Binder variants against a Streptomyces DNA-binding protein

The target is a DNA-binding protein from Streptomyces.

Target sequence: MHDQRRSQLLRGVLDLCLLALIGERPRYGYEFVEALTESGLDLVSEGSIYPLLARMERGGLVDSYRAPSAAGGAPRKYYRLTDAGAAELAAGRATWGTFTVAVTRTLEGQGGAQNSDAGDTGARHDTAGDQ

Starting binder sequence: LKKLSEEQVEEVFEQLIEMGIDVNKSEQELEVELEGEKYTGILLLQSKEKGDKNEASFFAETTNENGDILYIYVKAKLDKNGEIESMEVELYLD

Co-folded model of the target and the binder:
């Protein structure tokens, strides 16, 4: 059950996460799984990542090239951001920022969670909630 | 993006076995039939790990004559000789 909730939420933002990872540096397929796992998003099937990358490439957000990995062996398909991909990443980060603020505010209002902040220097809820 | 059923996977799985995926090729041509539609593309090596895991993974974006896209992901477990011991296959339709 917990894994299904996380998967459902992740489906809404996985493209943005992949763009952000590519924006840090060019990566090949396994490196995405590794990076997502390190970030605590380890519920992503490797098989689901590649179709998303292919769609991004068709959409002009990334392009790809083949190069040897640092470990040698057969060349790997690396992905890198295009200018359009960089723009989409920036827009996606901005949208995510406002979206998560709105969701968090709603959840805090529903959960009755309280900031134990006697002596707090002006937490936002102190100024907003006294009306 | 729709993940396909076990029955659809089995149809393609048998063809991948018959093809004999070469774990040492970074690219190899792929042709499979699914539910009467022929899909063609290039199977790309995504990773190949020696040692602890001894695995290889592959991905193909294949298309049929109508432009429909079938994504094929293969994870192969390799034996000590580097030959495929078992495979897991996932299919996705766009």
């Amino acid at each position: 059950m917990h894994d299904q909730r996380r998967s459902q939420l992740l489906r809404g933002v996985l493209d943005l996460c992949l763009l952000a990872l590519i924006g840090e540096r060019p990566r090949y397929g396994y490196e995405f799984v590794e990076a997502l796992t390190e970030s605590g998003l380890d519920l992503v099937s490797e098989g689901s990542i590649y179709p998303l990358l292919a769609r991004m490439e068709r959409g002009g957000l990334v392009d790809s090239y083949r190069a040897p990995s640092a470990a040698g062996g057969a060349p790997r398909k690396y992905y890198r951001l295009t200018d359009a991909g960089a723009a989409e990443l920036a827009a996606g980060r901005a949208t995510w920022g406002t979206f998560t603020v709105a969701v968090t505010r709603t959840l805090e209002g529903q959960g009755g969670a309280q900031n134990s902040d006697a002596g707090d220097t002006g937490a936002r809820h102190d100024t907003a909630g006294d009306q | 993006l729709k993940k396909l059923s076990e029955e659809q996977v089995e149809e393609v799985f048998e063809q991948l076995i018959e093809m004999g995926i070469d774990v040492n090729k970074s690219e190899q041509e792929l042709e499979v039939e699914l539910e009467g539609e022929k899909y063609t593309g290039i199977l790309l090596l995504q990773s190949k790990e020696k040692g602890d895991k001894n695995e290889a993974s592959f991905f193909a974006e294949t298309t049929n004559e109508n432009g429909d896209i079938l994504y094929i992901y293969v994870k192969a477990k390799l034996d000590k000789n580097g030959e495929i011991e078992s495979m897991e296959v996932e299919l996705y339709l766009d």

All structures and effects on binding described here come from computed models of the complex, not from measurements.

The first trial makes the replacement E90R in strand 5 of the starting binder, and as a result the predicted complex weakens. Both glutamate and arginine hydrogen-bond to target S45, and binder Q46 even gains a hydrogen bond to target Y50. The contacts therefore do not explain the loss, although the reversed charge or longer side chain may contribute.

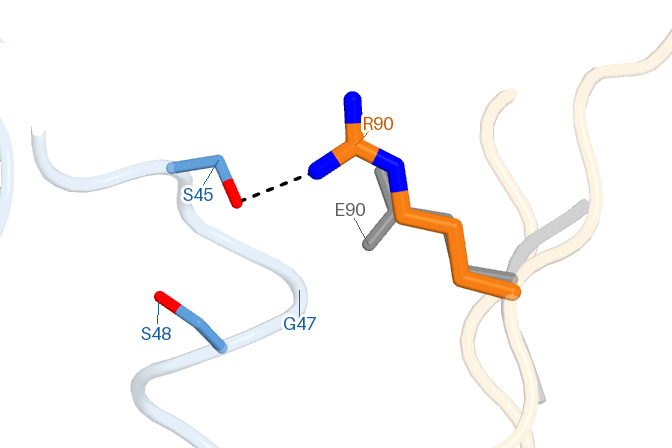
E90R beside target S45, G47 and S48, with the old side chain in gray, the new one in orange and target residues in blue. In every panel, a dashed line is a polar contact in that particular model; the description keeps to bonds found in a majority of the models.

E27W is predicted to make the binder looser than the starting design. In strand 1, binder E27 lies against target R66 and forms a salt bridge with it, whereas tryptophan finds no stable partner. Losing the charge pair is the probable cost.

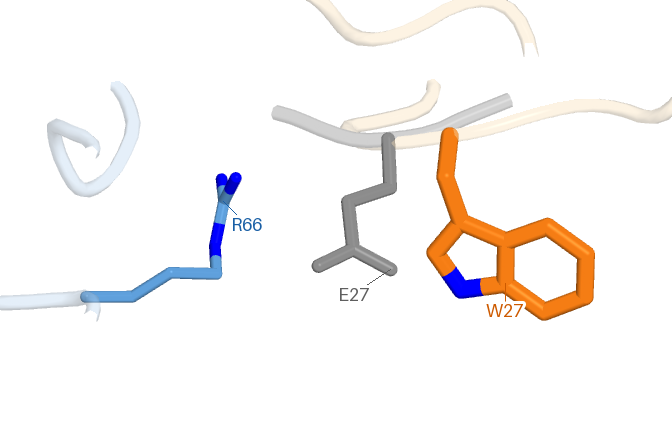
E27W with target R66.

When L1W+F59R is introduced into the starting design, predicted binding is greatly weakened. Binder L1, in the N-terminal loop, originally rests on target P51, and binder F59, in strand 3, covers target Y50, P51 and A54. The variant cannot be placed reliably on the target. A charged arginine plausibly suits this largely nonpolar helical patch poorly, but its effect cannot be separated from that of the bulky tryptophan.

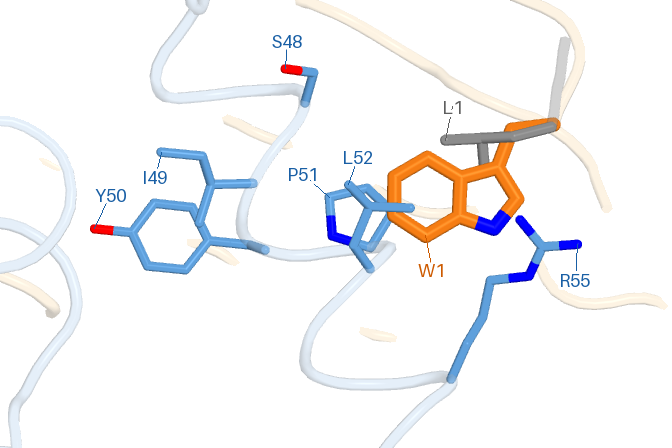
L1W, overlaid on the earlier design's pose, near target P51, L52 and R55.

With S57F in strand 3, the modelled complex stays about as stable as before. Binder S57 only grazes target E46 and Y50, while phenylalanine reaches target Y30. The added ring contact brings no evident net benefit, and the serine is retained.

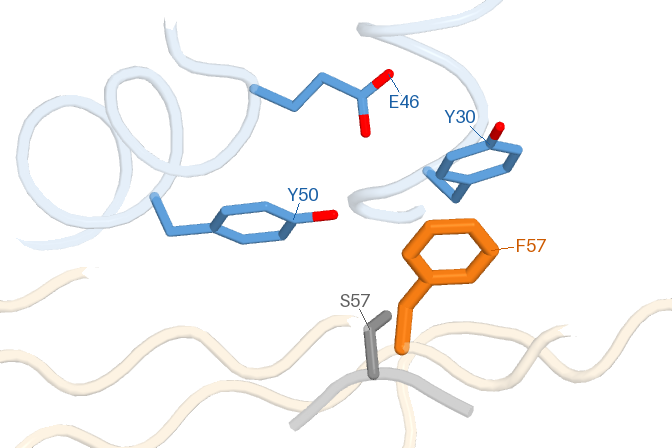
S57F with target Y30, E46 and Y50.

Y71L+E90T is expected to give a much looser binder than the starting design. Binder Y71, in strand 4, lies over target P51 and A54 and hydrogen-bonds to target R58, while binder E90 hydrogen-bonds to target S45. No dependable binding arrangement emerges for the variant. Leucine lacks both the ring and the hydroxyl of tyrosine, which may matter, though this trial alone cannot divide the loss between the replacements.

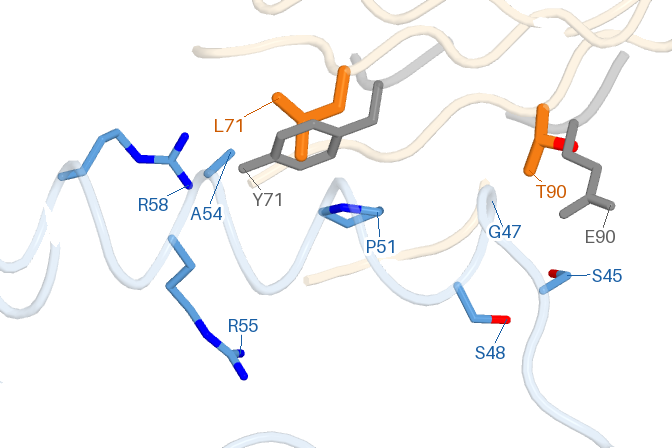
Y71L+E90T with target S45, P51, A54 and R58.

When E90T is introduced alone, computed binding to the target is weakened. Threonine gives up the hydrogen bond to target S45 and makes no lasting contact, presumably because it is too short. The loss is smaller than with Y71L+E90T, which suggests that Y71L adds damage of its own.

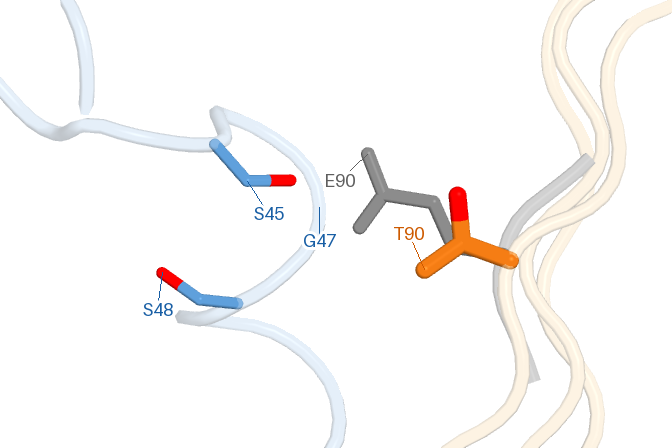
E90T with target S45, G47 and S48.

Owing to S26E, the predicted complex strengthens. In a binder loop, S26 only skims target R66, A74 and P75, but glutamate lies along R66 and forms a salt bridge with it. Binder Q46 also gains a backbone-to-backbone hydrogen bond with target K77, and binder E49 a salt bridge with target R76. The longer, acidic side chain may help seat the binder against these basic target strands. This variant becomes the best design so far.

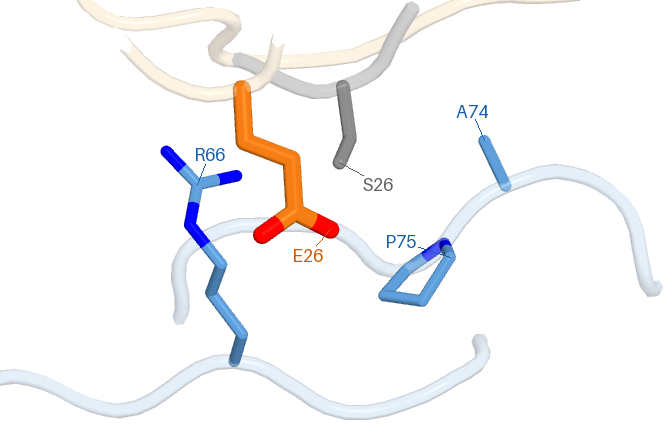
S26E with target R66, A74 and P75.

E61Q+Y92L likely makes the binder looser than the best design so far, according to the models. In strand 3, the salt bridge from binder E61 to target R58 becomes a hydrogen bond. In strand 5, binder Y92 covers target G47, S48 and P51 and hydrogen-bonds to the S48 backbone, whereas leucine only rests against S48. Binder D94 also loses its salt bridge to target R58. Reduced charge pairing and reduced coverage could both contribute, and neither replacement is kept.

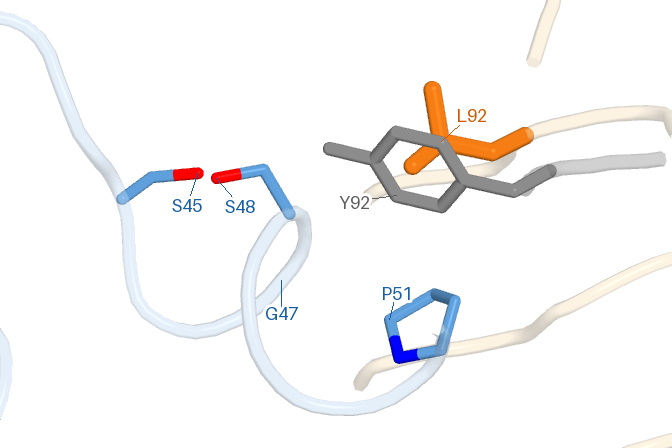
Y92L with target S45, G47, S48 and P51.

When L45V+F59W+I69K is introduced into the best design so far, modelled binding is sharply weakened. Binder position 45, in strand 2, loses its backbone hydrogen bond to target R66. Binder W59 keeps target Y50 but leaves P51 and A54, while binder K69, in strand 4, settles against the like-charged target R58. Target R66 also switches from binder E26 to E27, and the backbone bond between binder Q46 and target K77 disappears. Disturbance at both the helix and the strands may explain the size of the loss, but no single replacement can be blamed.

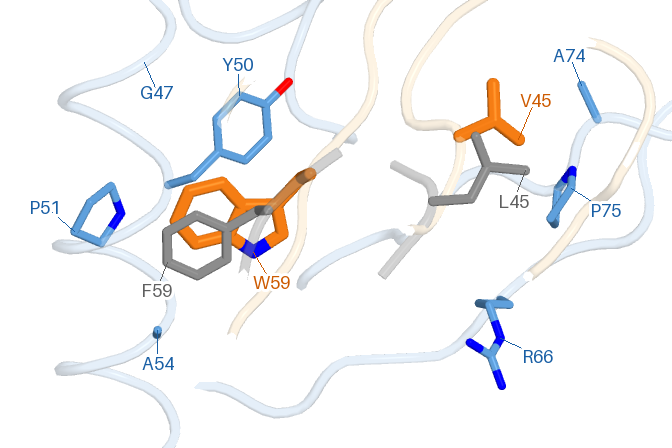
L45V+F59W with target Y50, P51, A54 and R66.

Owing to E90D, the computed complex weakens. Aspartate preserves the charge but loses the hydrogen bond to target S45 and merely brushes target G47. Charge alone is thus insufficient, and E90R shows that the hydrogen bond alone is too. Glutamate appears to offer the most suitable combination of reach and charge among those tried, and it stays.

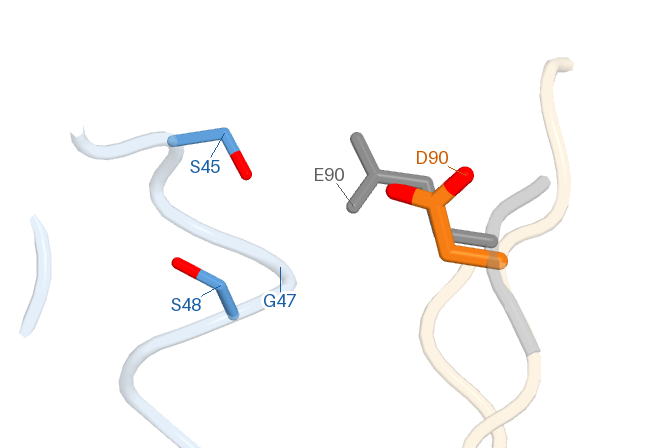
E90D with target S45, G47 and S48.

L45E+K48R+D94Y is predicted to yield a looser binder than the best design so far. Binder position 45 again loses its backbone hydrogen bond to target R66, and position 48, also in strand 2, remains marginal. At the binder's C-terminus, tyrosine leans on target R55 in place of the salt bridges to R55 and R58. Binder E26 shifts toward target A74 and P75, binder E49 trades target R76 for Y30, and binder Q46 loses its backbone bond to target K77. Both trials that replace binder L45 disrupt the same backbone bonds, hinting that leucine supports them, although neither isolates it.

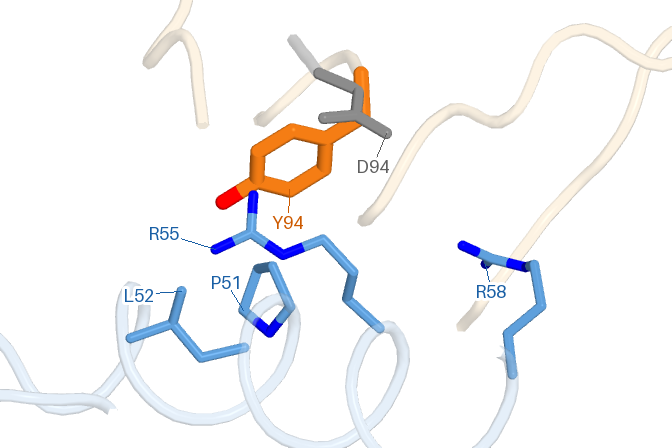
D94Y with target P51, L52, R55 and R58.

When E26M+L44E is introduced into the best design so far, predicted binding is improved. Binder M26 gives up the salt bridge to target R66 but lies against both R66 and P75. In strand 2, where binder L44 hardly meets the target, glutamate forms a salt bridge with target K77. The new charge pair and wider nonpolar contact together seem to outweigh the lost bridge. Their separate shares are unknown, and both are carried forward.

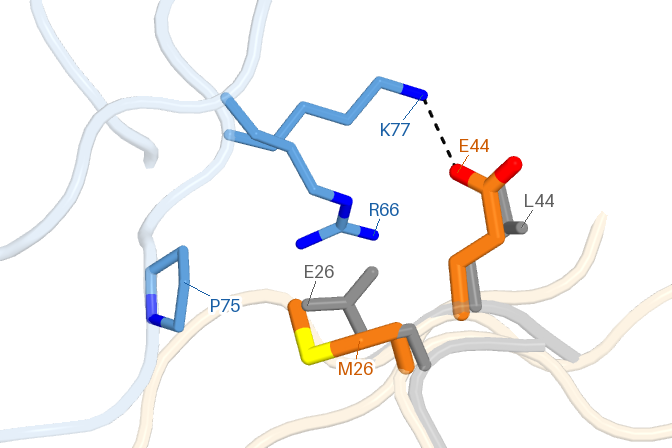
E26M+L44E with target R66, P75 and K77.

Owing to S57V, the modelled complex strengthens. Valine sits against target Y50, which serine scarcely reaches. Binder K75 also gains a salt bridge with target E46, and binder L1 a contact with target R55. Since phenylalanine here is neutral in the starting design, nonpolar character alone may not suffice. A compact, branched side chain that favors strands probably fits better beside the target tyrosine. S57V joins the best design so far.

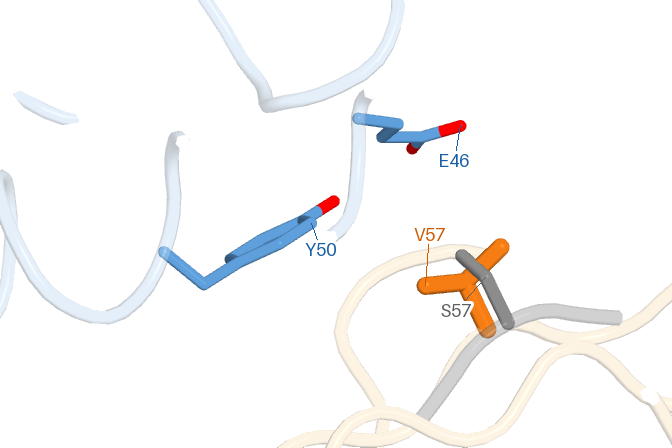
S57V with target E46 and Y50.

Y71E is expected to make the binder far looser than the best design so far. Binder Y71 rests on target P51 and hydrogen-bonds to target R58, and with glutamate the models settle on no trustworthy placement. Although glutamate could in principle pair with the arginine, it offers little nonpolar surface to the proline. Together with the earlier trial containing Y71L, this suggests that neither charge nor an aliphatic side chain substitutes for tyrosine.

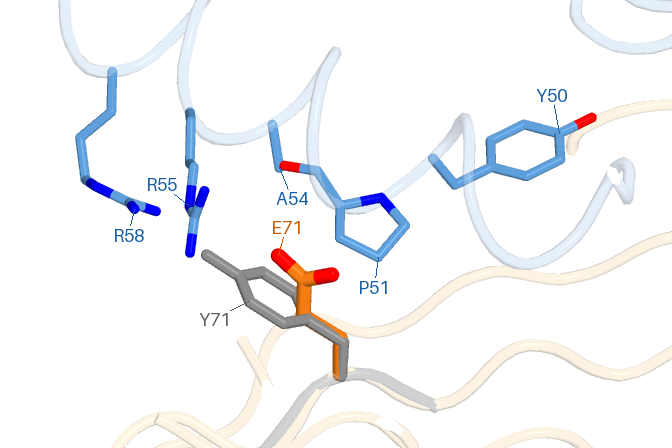
Y71E, overlaid on the earlier design's pose, near target P51, A54 and R58.

When Y92N is introduced into the best design so far, computed binding is left essentially unchanged. Asparagine retains contact with target P51 but not with G47 or S48, and binder D94 loses its salt bridge to target R55. Meanwhile binder E44, K53 and E90 gain close contact with target K77, Y30 and G47, respectively, which may compensate. The tyrosine is kept, though it appears replaceable in this setting.

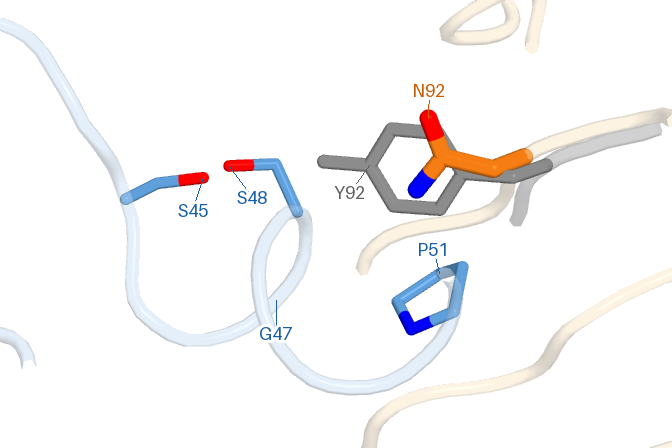
Y92N with target S45, G47, S48 and P51.

Owing to L1F+M26L+D94M, the predicted complex strengthens. Binder F1 adds target L52 to the P51 and R55 contacts that leucine makes. Binder L26 stays against target R66 but loses the backbone hydrogen bond to it and the contact with target P75. Binder M94 forfeits the salt bridges to target R55 and R58 and finds no steady partner. Elsewhere, binder K3 and E90 close in on target S45, with K3 hydrogen-bonding to it. A better-seated N-terminus may outweigh the losses, but no replacement is tested alone, and all three are carried forward.

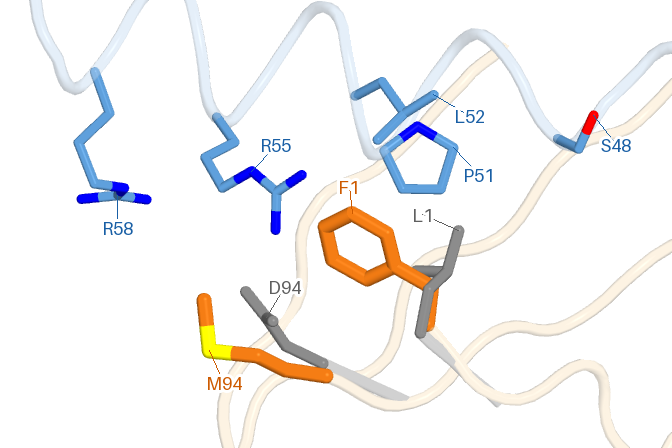
L1F+D94M with target P51, L52, R55 and R58.

E61Q+Y73H+K75E is predicted to make the binder much looser than the best design so far. Binder Q61 again reduces the salt bridge with target R58 to a hydrogen bond. In strand 4, binder H73 keeps the tyrosine's contacts with target E46, G47 and Y50, while K75E removes the salt bridge to E46 and may repel that residue. Binder K3 and E90 also lose their newly gained contacts with target S45. Lost charge pairing is a plausible cause, although the smaller ring at position 73 may contribute too.

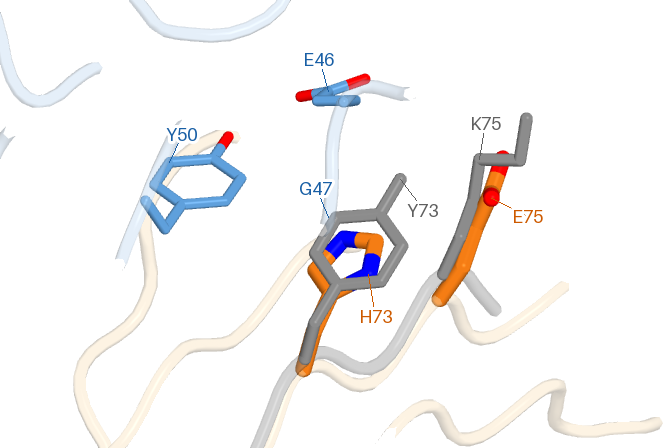
Y73H+K75E with target E46, G47 and Y50.

The best design overall is the one produced by the L1F+M26L+D94M trial. It differs from the start by L1F+S26L+L44E+S57V+D94M, is predicted to bind far better, and has a confidently modelled interface.

Final binder sequence: FKKLSEEQVEEVFEQLIEMGIDVNKLEQELEVELEGEKYTGILELQSKEKGDKNEAVFFAETTNENGDILYIYVKAKLDKNGEIESMEVELYLM

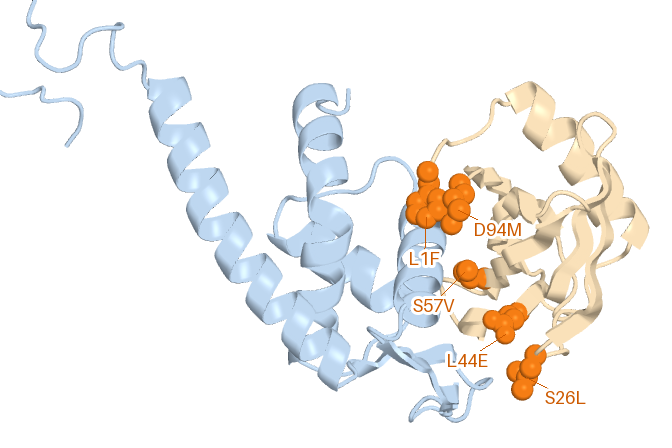
The whole final complex, with the target in pale blue, the binder in pale orange and the side chains that differ from the start as orange spheres.

The predictions favor a binder that covers the target's helical surface around G47, Y50 and P51 with aromatic and compact nonpolar side chains. Binder F59, Y71 and Y73 form the center of this patch, with V57 beside target Y50 and F1 extending to target L52 and R55. Single replacements most directly support tyrosine at 71 and valine at 57, while position 92 accepts asparagine as well as tyrosine.

Around this patch, the models favor complementary charges: binder E61 with target R58, binder E44 with target K77, binder E49 with target R76, and binder K75 with target E46. They also favor glutamate at binder position 90, near target S45, and a side chain at binder position 26 long enough to lie against target R66, whether acidic or nonpolar. Backbone hydrogen bonds from binder L45 and Q46 to the target strands accompany the better designs, whereas the salt bridges of binder D94 can be given up in a suitable combination. The predictions argue against shortening E90 or reversing its charge, placing charged residues at binder positions 59 or 71, disturbing L45, and removing salt bridges without a compensating gain, although the evidence at positions 45, 59, 61 and 75 comes only from combined replacements.